Biochemist: The target is a bacterial DUF4160 domain-containing protein: MPTIFRYGPYRFFFYSGDRVEPMHVHVHVEADDNIAKVWLDPIRLENSGGFIRYEIGRILKIVKERQIELMEAWNGYFGS

The starting design is an 88-residue minibinder: DESIEEIFQRSLDAFLDADLEDPNDPEYFARKVREYAEGFVREAFRQNGSFESMSPEQRREVKRLFKTFLRNFLFTPEEIEEALREVL

Modelled complex:
């Protein structure tokens, strides 16, 4: 599972199987035992476990700020 | 010239960029999320006509996106229904 980057306690990454379920280009985010799945375009929380609301706000802000980087990483990992 | 989806995205972006005074307070945070979601609805009405003058499709889209705004921040179905009753 490639880590795309870390931002504070949060690890942003893809699962190798993400290519086979692409309703939306997305990223997974983990910190400790908490996990979230976030669409990249449009930006939407698909689901999460363990994170509180404030943390979701921080995660979505990071995704917004790094959207181009995350989209390029998706294309680099899955598009070729 | 903005679609309802574009108005939604602009309001969500504004919330994510907002300098919140007390983001760790759960009641304050939830109130700010609702404030921006309601701001989206007010702007959609301003640009496209009141809720009553919108097409059925536009009304469904405004309602759907309002719910999406709240769901992005883990609002429960009950909290979303309450918020809908108050904004409409």
């Amino acid at each position: 599972m490639p880590t795309i980057f870390r931002y504070g306690p949060y690890r942003f990454f893809f699962y190798s199987g993400d290519r086979v379920e692409p309703m939306h280009v997305h990223v997974h985010v983990e910190a400790d035992d908490n996990i979230a799945k976030v669409w990249l375009d449009p930006i939407r929380l698909e689901n999460s476990g363990g994170f509180i609301r404030y943390e979701i706000g921080r995660i979505l802000k990071i995704v917004k700020e790094r959207q181009i980087e995350l989209m390029e990483a998706w294309n680099g990992y899955f598009g070729s | 010239d903005e679609s309802i989806e574009e108005i939604f995205q602009r309001s969500l972006d504004a919330f994510l960029d907002a300098d919140l005074e007390d983001p760790n307070d759960p009641e304050y945070f939830a109130r700010k999320v609702r404030e921006y979601a309601e701001g989206f609805v007010r702007e959609a009405f301003r640009q496209n006509g009141s809720f009553e003058s919108m097409s059925p499709e536009q009304r469904r889209e405004v309602k759907r996106l309002f719910k999406t705004f709240l769901r992005n921040f883990l609002f429960t179905p009950e909290e979303i229904e309450e918020a809908l009753r108050e904004v409409l």

How does it sit?

Structural biologist: All structures and binding effects here are computed predictions, not measurements. On the binder's first helix, Glu5 and Phe8 meet target Arg44, while Asp13, Leu16 and Asp17 meet target Lys64. Binder Pro23 and Phe29 rest on target Tyr54, and binder Asn72 hydrogen-bonds to the backbone of target Leu45. Binder Phe73, Leu74 and Glu79 gather around target Arg53.

Biochemist: What do the binder swaps Phe73→Arg and Thr76→Tyr do to affinity?

Structural biologist: They sharply reduce predicted affinity. Phe73, on binder helix 3, lies against target Gly57 and Leu60, while loop residue Thr76 only grazes target Arg53. The variant has no reliable placement. A charge probably suits that nonpolar patch poorly, though either swap could be responsible.

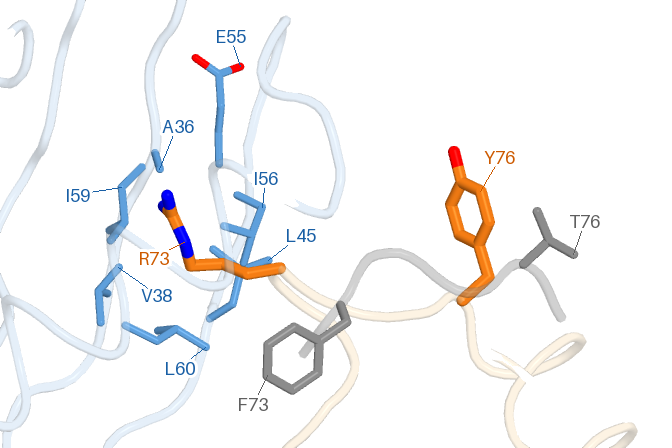
Phe73→Arg and Thr76→Tyr overlaid on the earlier pose, with old side chains gray, new ones orange and target residues, including Leu45, Ile56 and Leu60, blue. Each close-up shows one of several predicted models, with close polar atoms joined by dashes; some don't hold up in repeat predictions, and the text doesn't count them.

Biochemist: Claim: Asn24→Leu with Phe75→Glu beats the incumbent, our best design so far. Agree or disagree?

Structural biologist: Disagree; it is predicted to bind far worse. Binder loop residues Asn24 and Phe75 lightly touch target Tyr54 and Arg53, respectively. Such slight contacts don't explain why the variant finds no convincing pose.

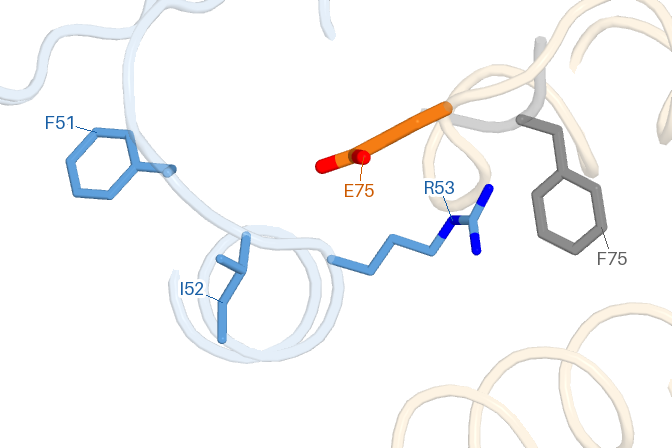
Phe75→Glu overlaid on the earlier pose, near target Phe51, Ile52 and Arg53.

Biochemist: What is the net effect of Leu16→Arg with Phe73→His?

Structural biologist: A large loss in predicted binding. Both original side chains lean on target Leu60, and the variant cannot be placed confidently. The pair may strip away hydrophobic cover while bringing positive charge near target Lys64.

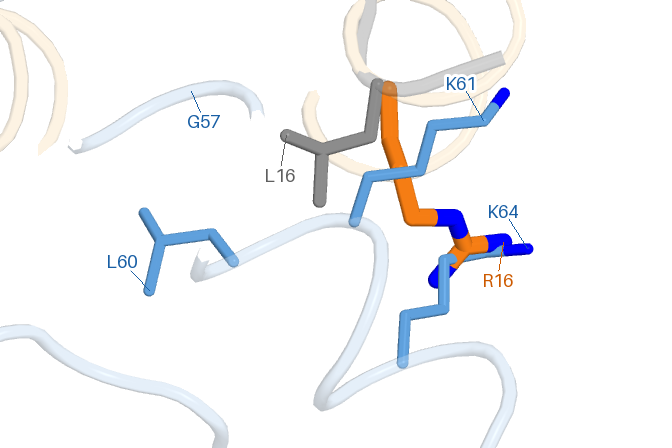
Leu16→Arg overlaid on the earlier pose, near target Gly57, Leu60, Lys61 and Lys64.

Biochemist: What does Asp13→Ser do to affinity?

Structural biologist: It raises predicted affinity, and this design becomes the incumbent. Serine rests against target Lys64, as aspartate does. Elsewhere, binder Phe8 leaves target Arg44, and binder Arg64 brings a like charge near it. The contacts don't explain the gain.

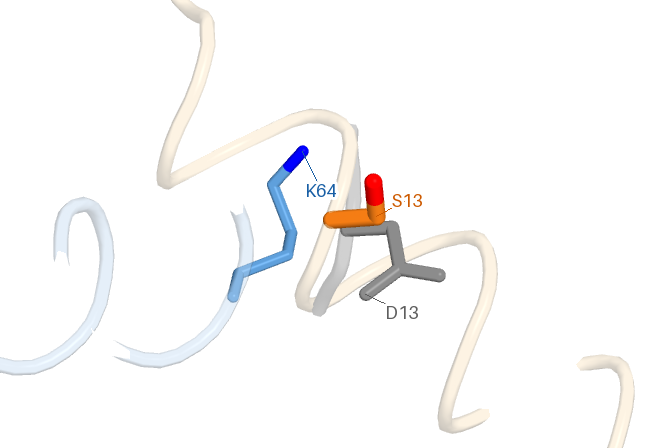
Asp13→Ser beside target Lys64.

Biochemist: Claim: adding Gln9→Glu and Glu21→Pro makes a better binder. Agree?

Structural biologist: Agree, it is predicted to bind better, and both swaps carry forward. On binder helix 1, Gln9 merely brushes target Pro42, whereas Glu9 takes over binder Glu5's salt bridge to target Arg44. Binder Phe8 returns to that arginine, and Ser13 hydrogen-bonds to target Lys64. Pro21 skims target Tyr54 and might stiffen its loop, so the credit cannot be divided.

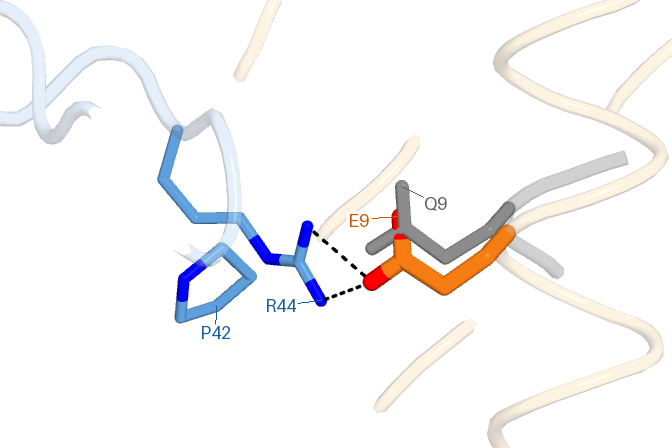
Gln9→Glu beside target Pro42 and Arg44.

Biochemist: What is the net effect of Arg71→Met with Glu79→Leu?

Structural biologist: A large predicted loss. Arg71, on binder helix 3, hardly reaches target Leu45, but Glu79, on helix 4, forms a salt bridge with target Arg53. No dependable pose emerges, plausibly because leucine cannot supply that charge.

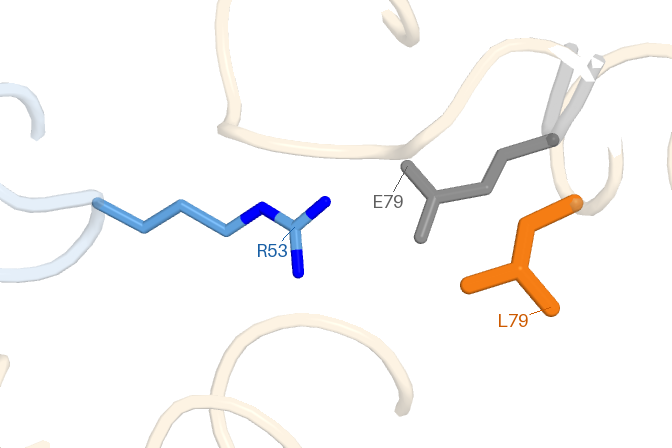
Glu79→Leu overlaid on the earlier pose, beside target Arg53.

Biochemist: What do Ser13→Asp and Leu74→Gly do to affinity?

Structural biologist: They greatly reduce modelled affinity. Binder loop residue Leu74 nestles against target Ile52, Arg53 and Ile56; glycine keeps only the backbone hydrogen bond to that arginine. Asp13 loses serine's hydrogen bond to target Lys64. Lost hydrophobic packing probably compounds the reversal of a helpful swap.

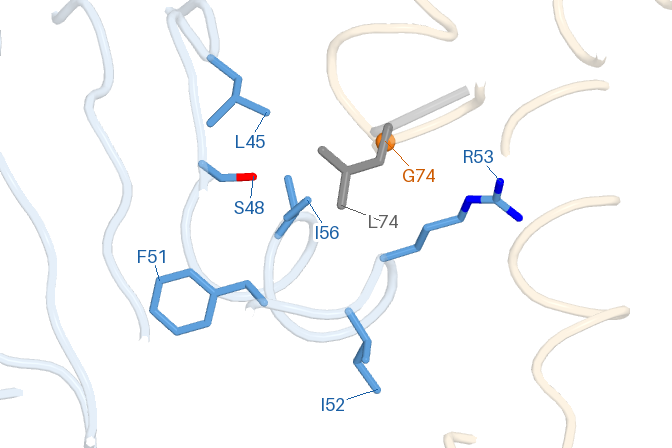
Leu74→Gly among target Leu45, Ile52, Arg53 and Ile56.

Biochemist: Claim: Ser13→Trp with Leu16→Gln improves on the incumbent. Agree?

Structural biologist: Disagree; computed binding is far worse. Trp13 lies against target Ile43 and Lys64 without serine's hydrogen bond. Leu16 fits against target Leu60, Lys61 and Lys64, whereas Gln16 scarcely touches that helix. Lysine stems are nonpolar, so leucine likely suits this surface better than an amide does.

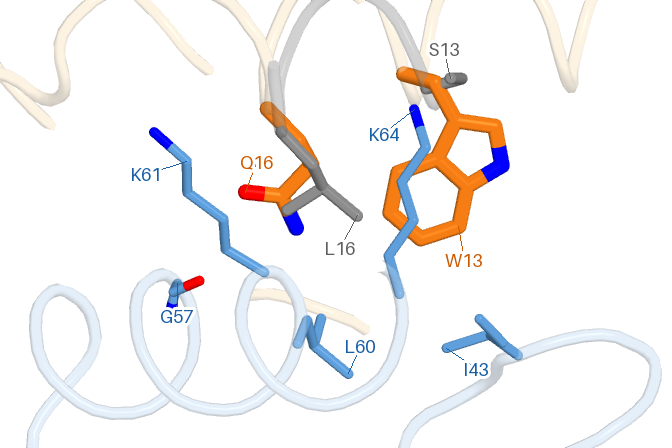
Leu16→Gln and Ser13→Trp near target Ile43, Leu60, Lys61 and Lys64.

Biochemist: What is the net effect of Glu9→Met with Phe29→Asp?

Structural biologist: A large loss in expected binding. Met9 gives up the bridge to target Arg44 and finds no lasting partner. On binder helix 2, Phe29 covers target Arg53 and Tyr54, while Asp29 just grazes the tyrosine. Losing both a charge pair and a broad ring may explain it.

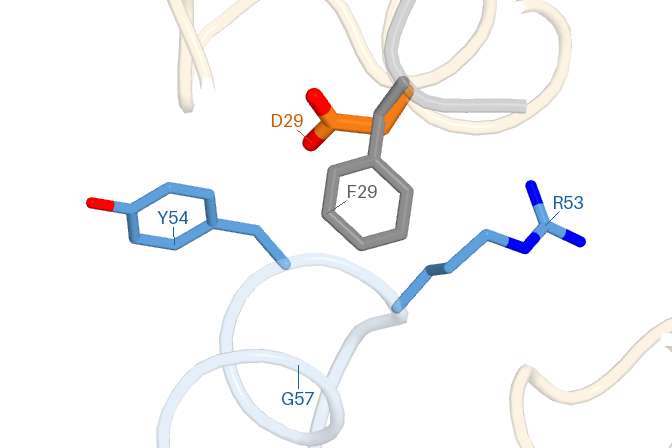
Phe29→Asp near target Arg53, Tyr54 and Gly57.

Biochemist: What do Glu9→Arg and Glu79→Ser do to affinity?

Structural biologist: They reduce it steeply in the prediction. The binder glutamates pair with target Arg44 and Arg53, respectively, and the variant's placement is uncertain. Arginine could repel the first partner, and serine offers no charge to the second.

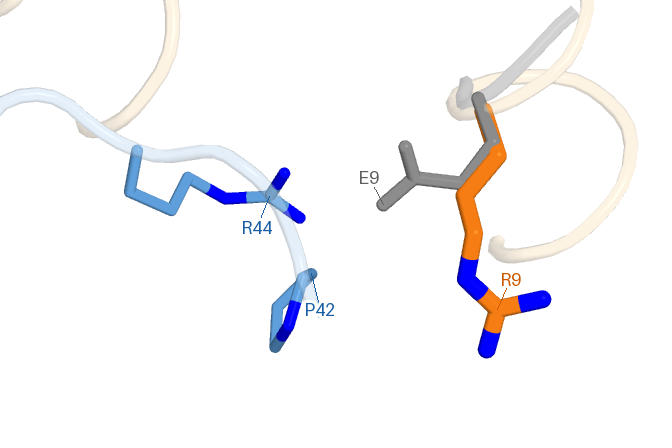
Glu9→Arg overlaid on the earlier pose, near target Pro42 and Arg44.

Biochemist: Claim: Pro21→Met with Phe75→Glu binds better. Agree or disagree?

Structural biologist: Disagree; it is modelled as far worse, with no trustworthy pose. Pro21 only skims target Tyr54, but in the incumbent Phe75 rests on target Arg53. Both designs containing Glu75 fare badly, hinting that the ring matters more here than an opposite charge, though neither isolates it.

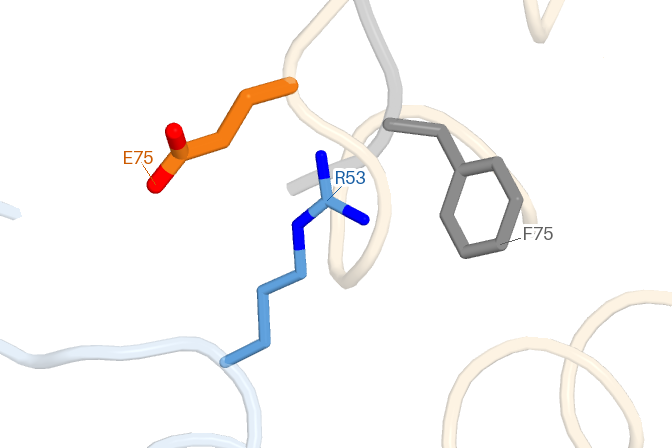
Phe75→Glu beside target Arg53.

Biochemist: What is the net effect of Leu16→Ser with Ala18→Gly?

Structural biologist: A large computed loss. Binder Leu16 and loop residue Ala18 both make backbone hydrogen bonds to target Lys61, and the variant has no clear placement. Serine probably cannot replace leucine's packing, and glycine may loosen the loop.

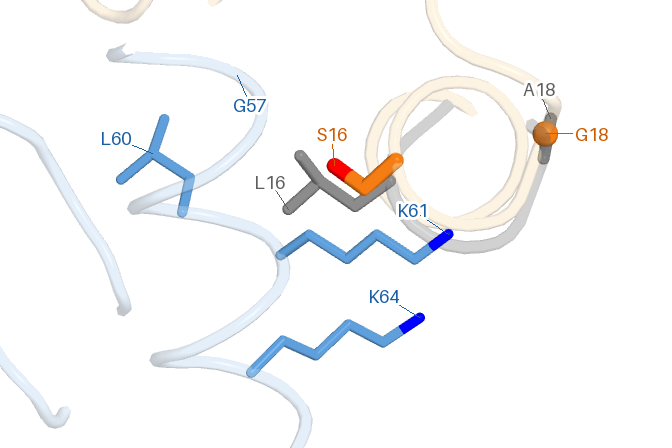
Leu16→Ser and Ala18→Gly near target Gly57, Leu60, Lys61 and Lys64.

Biochemist: What do Leu65→Tyr and Phe73→Trp do to affinity?

Structural biologist: They lower predicted affinity greatly. Position 65, on binder helix 3, brushes target Arg44 either way. Trp73 keeps phenylalanine's contacts and adds packing against target Arg53 and Ile56, but binder Leu74 stops packing against that arginine and binder Leu20 leaves target Gly57. The larger ring may displace its neighbours.

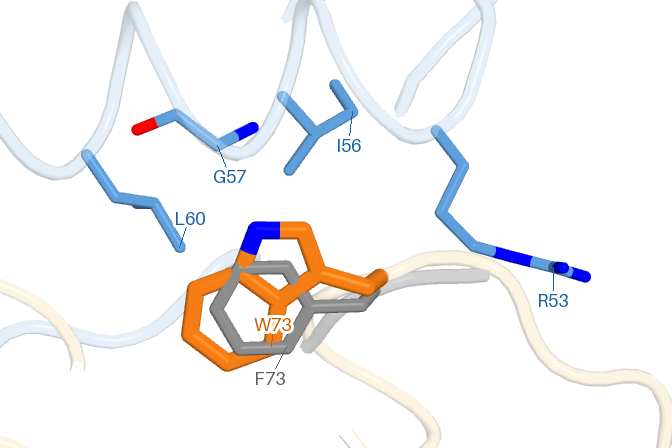
Phe73→Trp among target Arg53, Ile56, Gly57 and Leu60.

Biochemist: Claim: Glu9→Phe alone beats the incumbent. Agree?

Structural biologist: Disagree; it is predicted to bind worse. Phe9 trades the salt bridge with target Arg44 for packing against target Ile43. Binder Phe8 also leaves that arginine as binder Arg64 approaches it. The acid seems to serve this spot better than a ring.

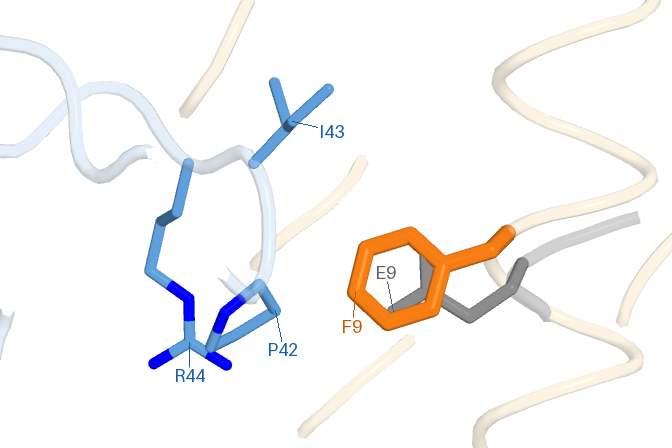
Glu9→Phe near target Pro42, Ile43 and Arg44.

Biochemist: What is the net effect of Pro23→Tyr with Leu74→Val?

Structural biologist: Essentially none on predicted binding, so the incumbent stays. Binder loop residue Pro23 rests on target Tyr54; Tyr23 spreads across target Tyr54, Gly57 and Arg58, hydrogen-bonding to their backbone. Val74 keeps its backbone bond but packs only against target Ile56, and binder contacts with target Lys61 are lost. Gains and losses may cancel.

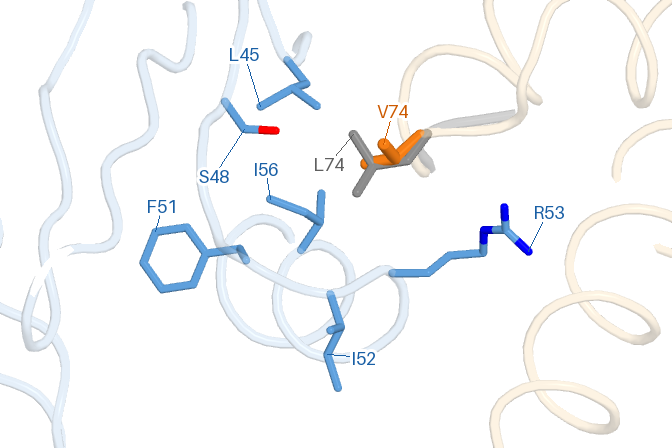
Leu74→Val among target Leu45, Ile52, Arg53 and Ile56.

Biochemist: What do Glu9→Gln and Phe29→Tyr do to affinity?

Structural biologist: They leave predicted affinity about level, and the incumbent stands. Gln9 loses the bridge to target Arg44, but binder Glu5 resumes it, perhaps compensating. Tyr29 preserves the aromatic packing against target Arg53 and Tyr54.

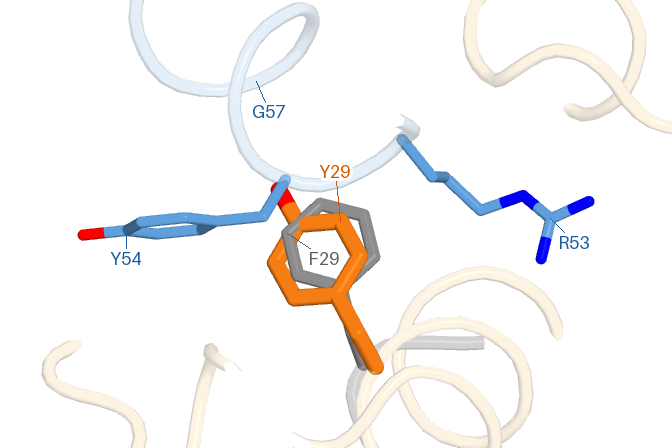
Phe29→Tyr near target Arg53, Tyr54 and Gly57.

Biochemist: Claim: Glu79→Ala makes a better binder. Agree?

Structural biologist: Disagree; expected binding is far worse. Alanine cannot form the salt bridge to target Arg53, and the binder has no reliable pose. This swap stands alone, and it agrees with the leucine and serine designs in suggesting that the acid is an anchor.

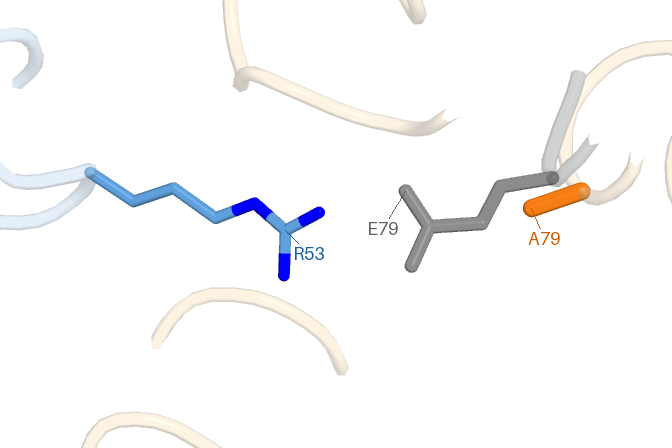
Glu79→Ala overlaid on the earlier pose, beside target Arg53.

Biochemist: What is the net effect of Asp25→Asn with Phe29→Tyr?

Structural biologist: A net gain in predicted binding, and both swaps are kept. Binder loop position 25 has no persistent target contact either way, and Tyr29 covers target Arg53 and Tyr54 as phenylalanine does. Binder Ala30 now meets target Arg53 and Leu16 reaches target Gly57, though hydrogen bonds to target Lys61 and Lys64 disappear. The contacts give no clear explanation, and neither swap appears alone.

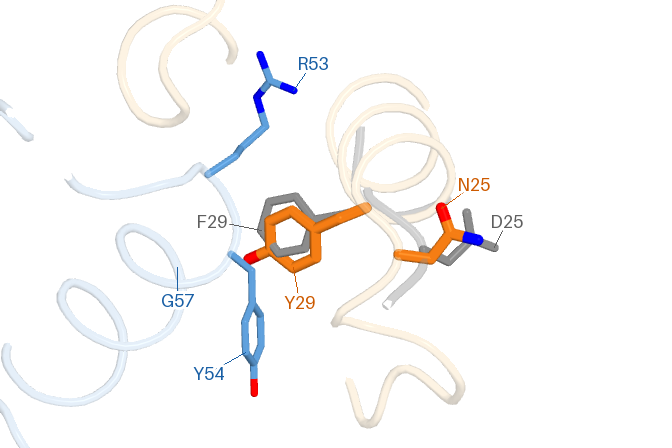
Phe29→Tyr and Asp25→Asn with target Arg53, Tyr54 and Gly57.

Biochemist: Which design is best overall?

Structural biologist: The one carrying Gln9→Glu, Asp13→Ser, Glu21→Pro, Asp25→Asn and Phe29→Tyr. Its modelled interface is confident, and it is predicted to bind far better than the start: DESIEEIFERSLSAFLDADLPDPNNPEYYARKVREYAEGFVREAFRQNGSFESMSPEQRREVKRLFKTFLRNFLFTPEEIEEALREVL

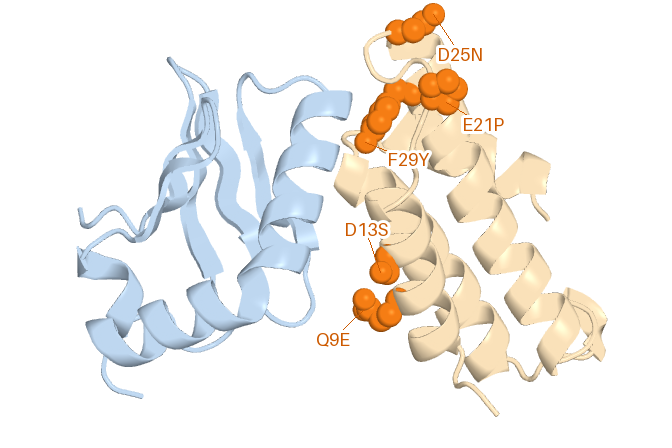
The whole final complex, with the target pale blue, the binder pale orange and side chains differing from the start as orange spheres.

Biochemist: What does this target want from a binder?

Structural biologist: The predictions favor hydrophobic packing along the target helix from Arg53 to Lys64: leucine at binder position 16, phenylalanine at 73 and 75, an aromatic ring at 29, and leucine or perhaps valine at 74. That evidence comes from paired swaps, so individual roles are inferred.

Single swaps favor serine over aspartate at binder position 13, and glutamates at 9 and 79, which can pair with target Arg44 and Arg53, although the latter bridge is not among the final model's main contacts. The predictions argue against removing Glu79, putting a hydrophobic or positive side chain at 9, enlarging Phe73, or replacing the binder's packing residues with charged, small polar or glycine residues.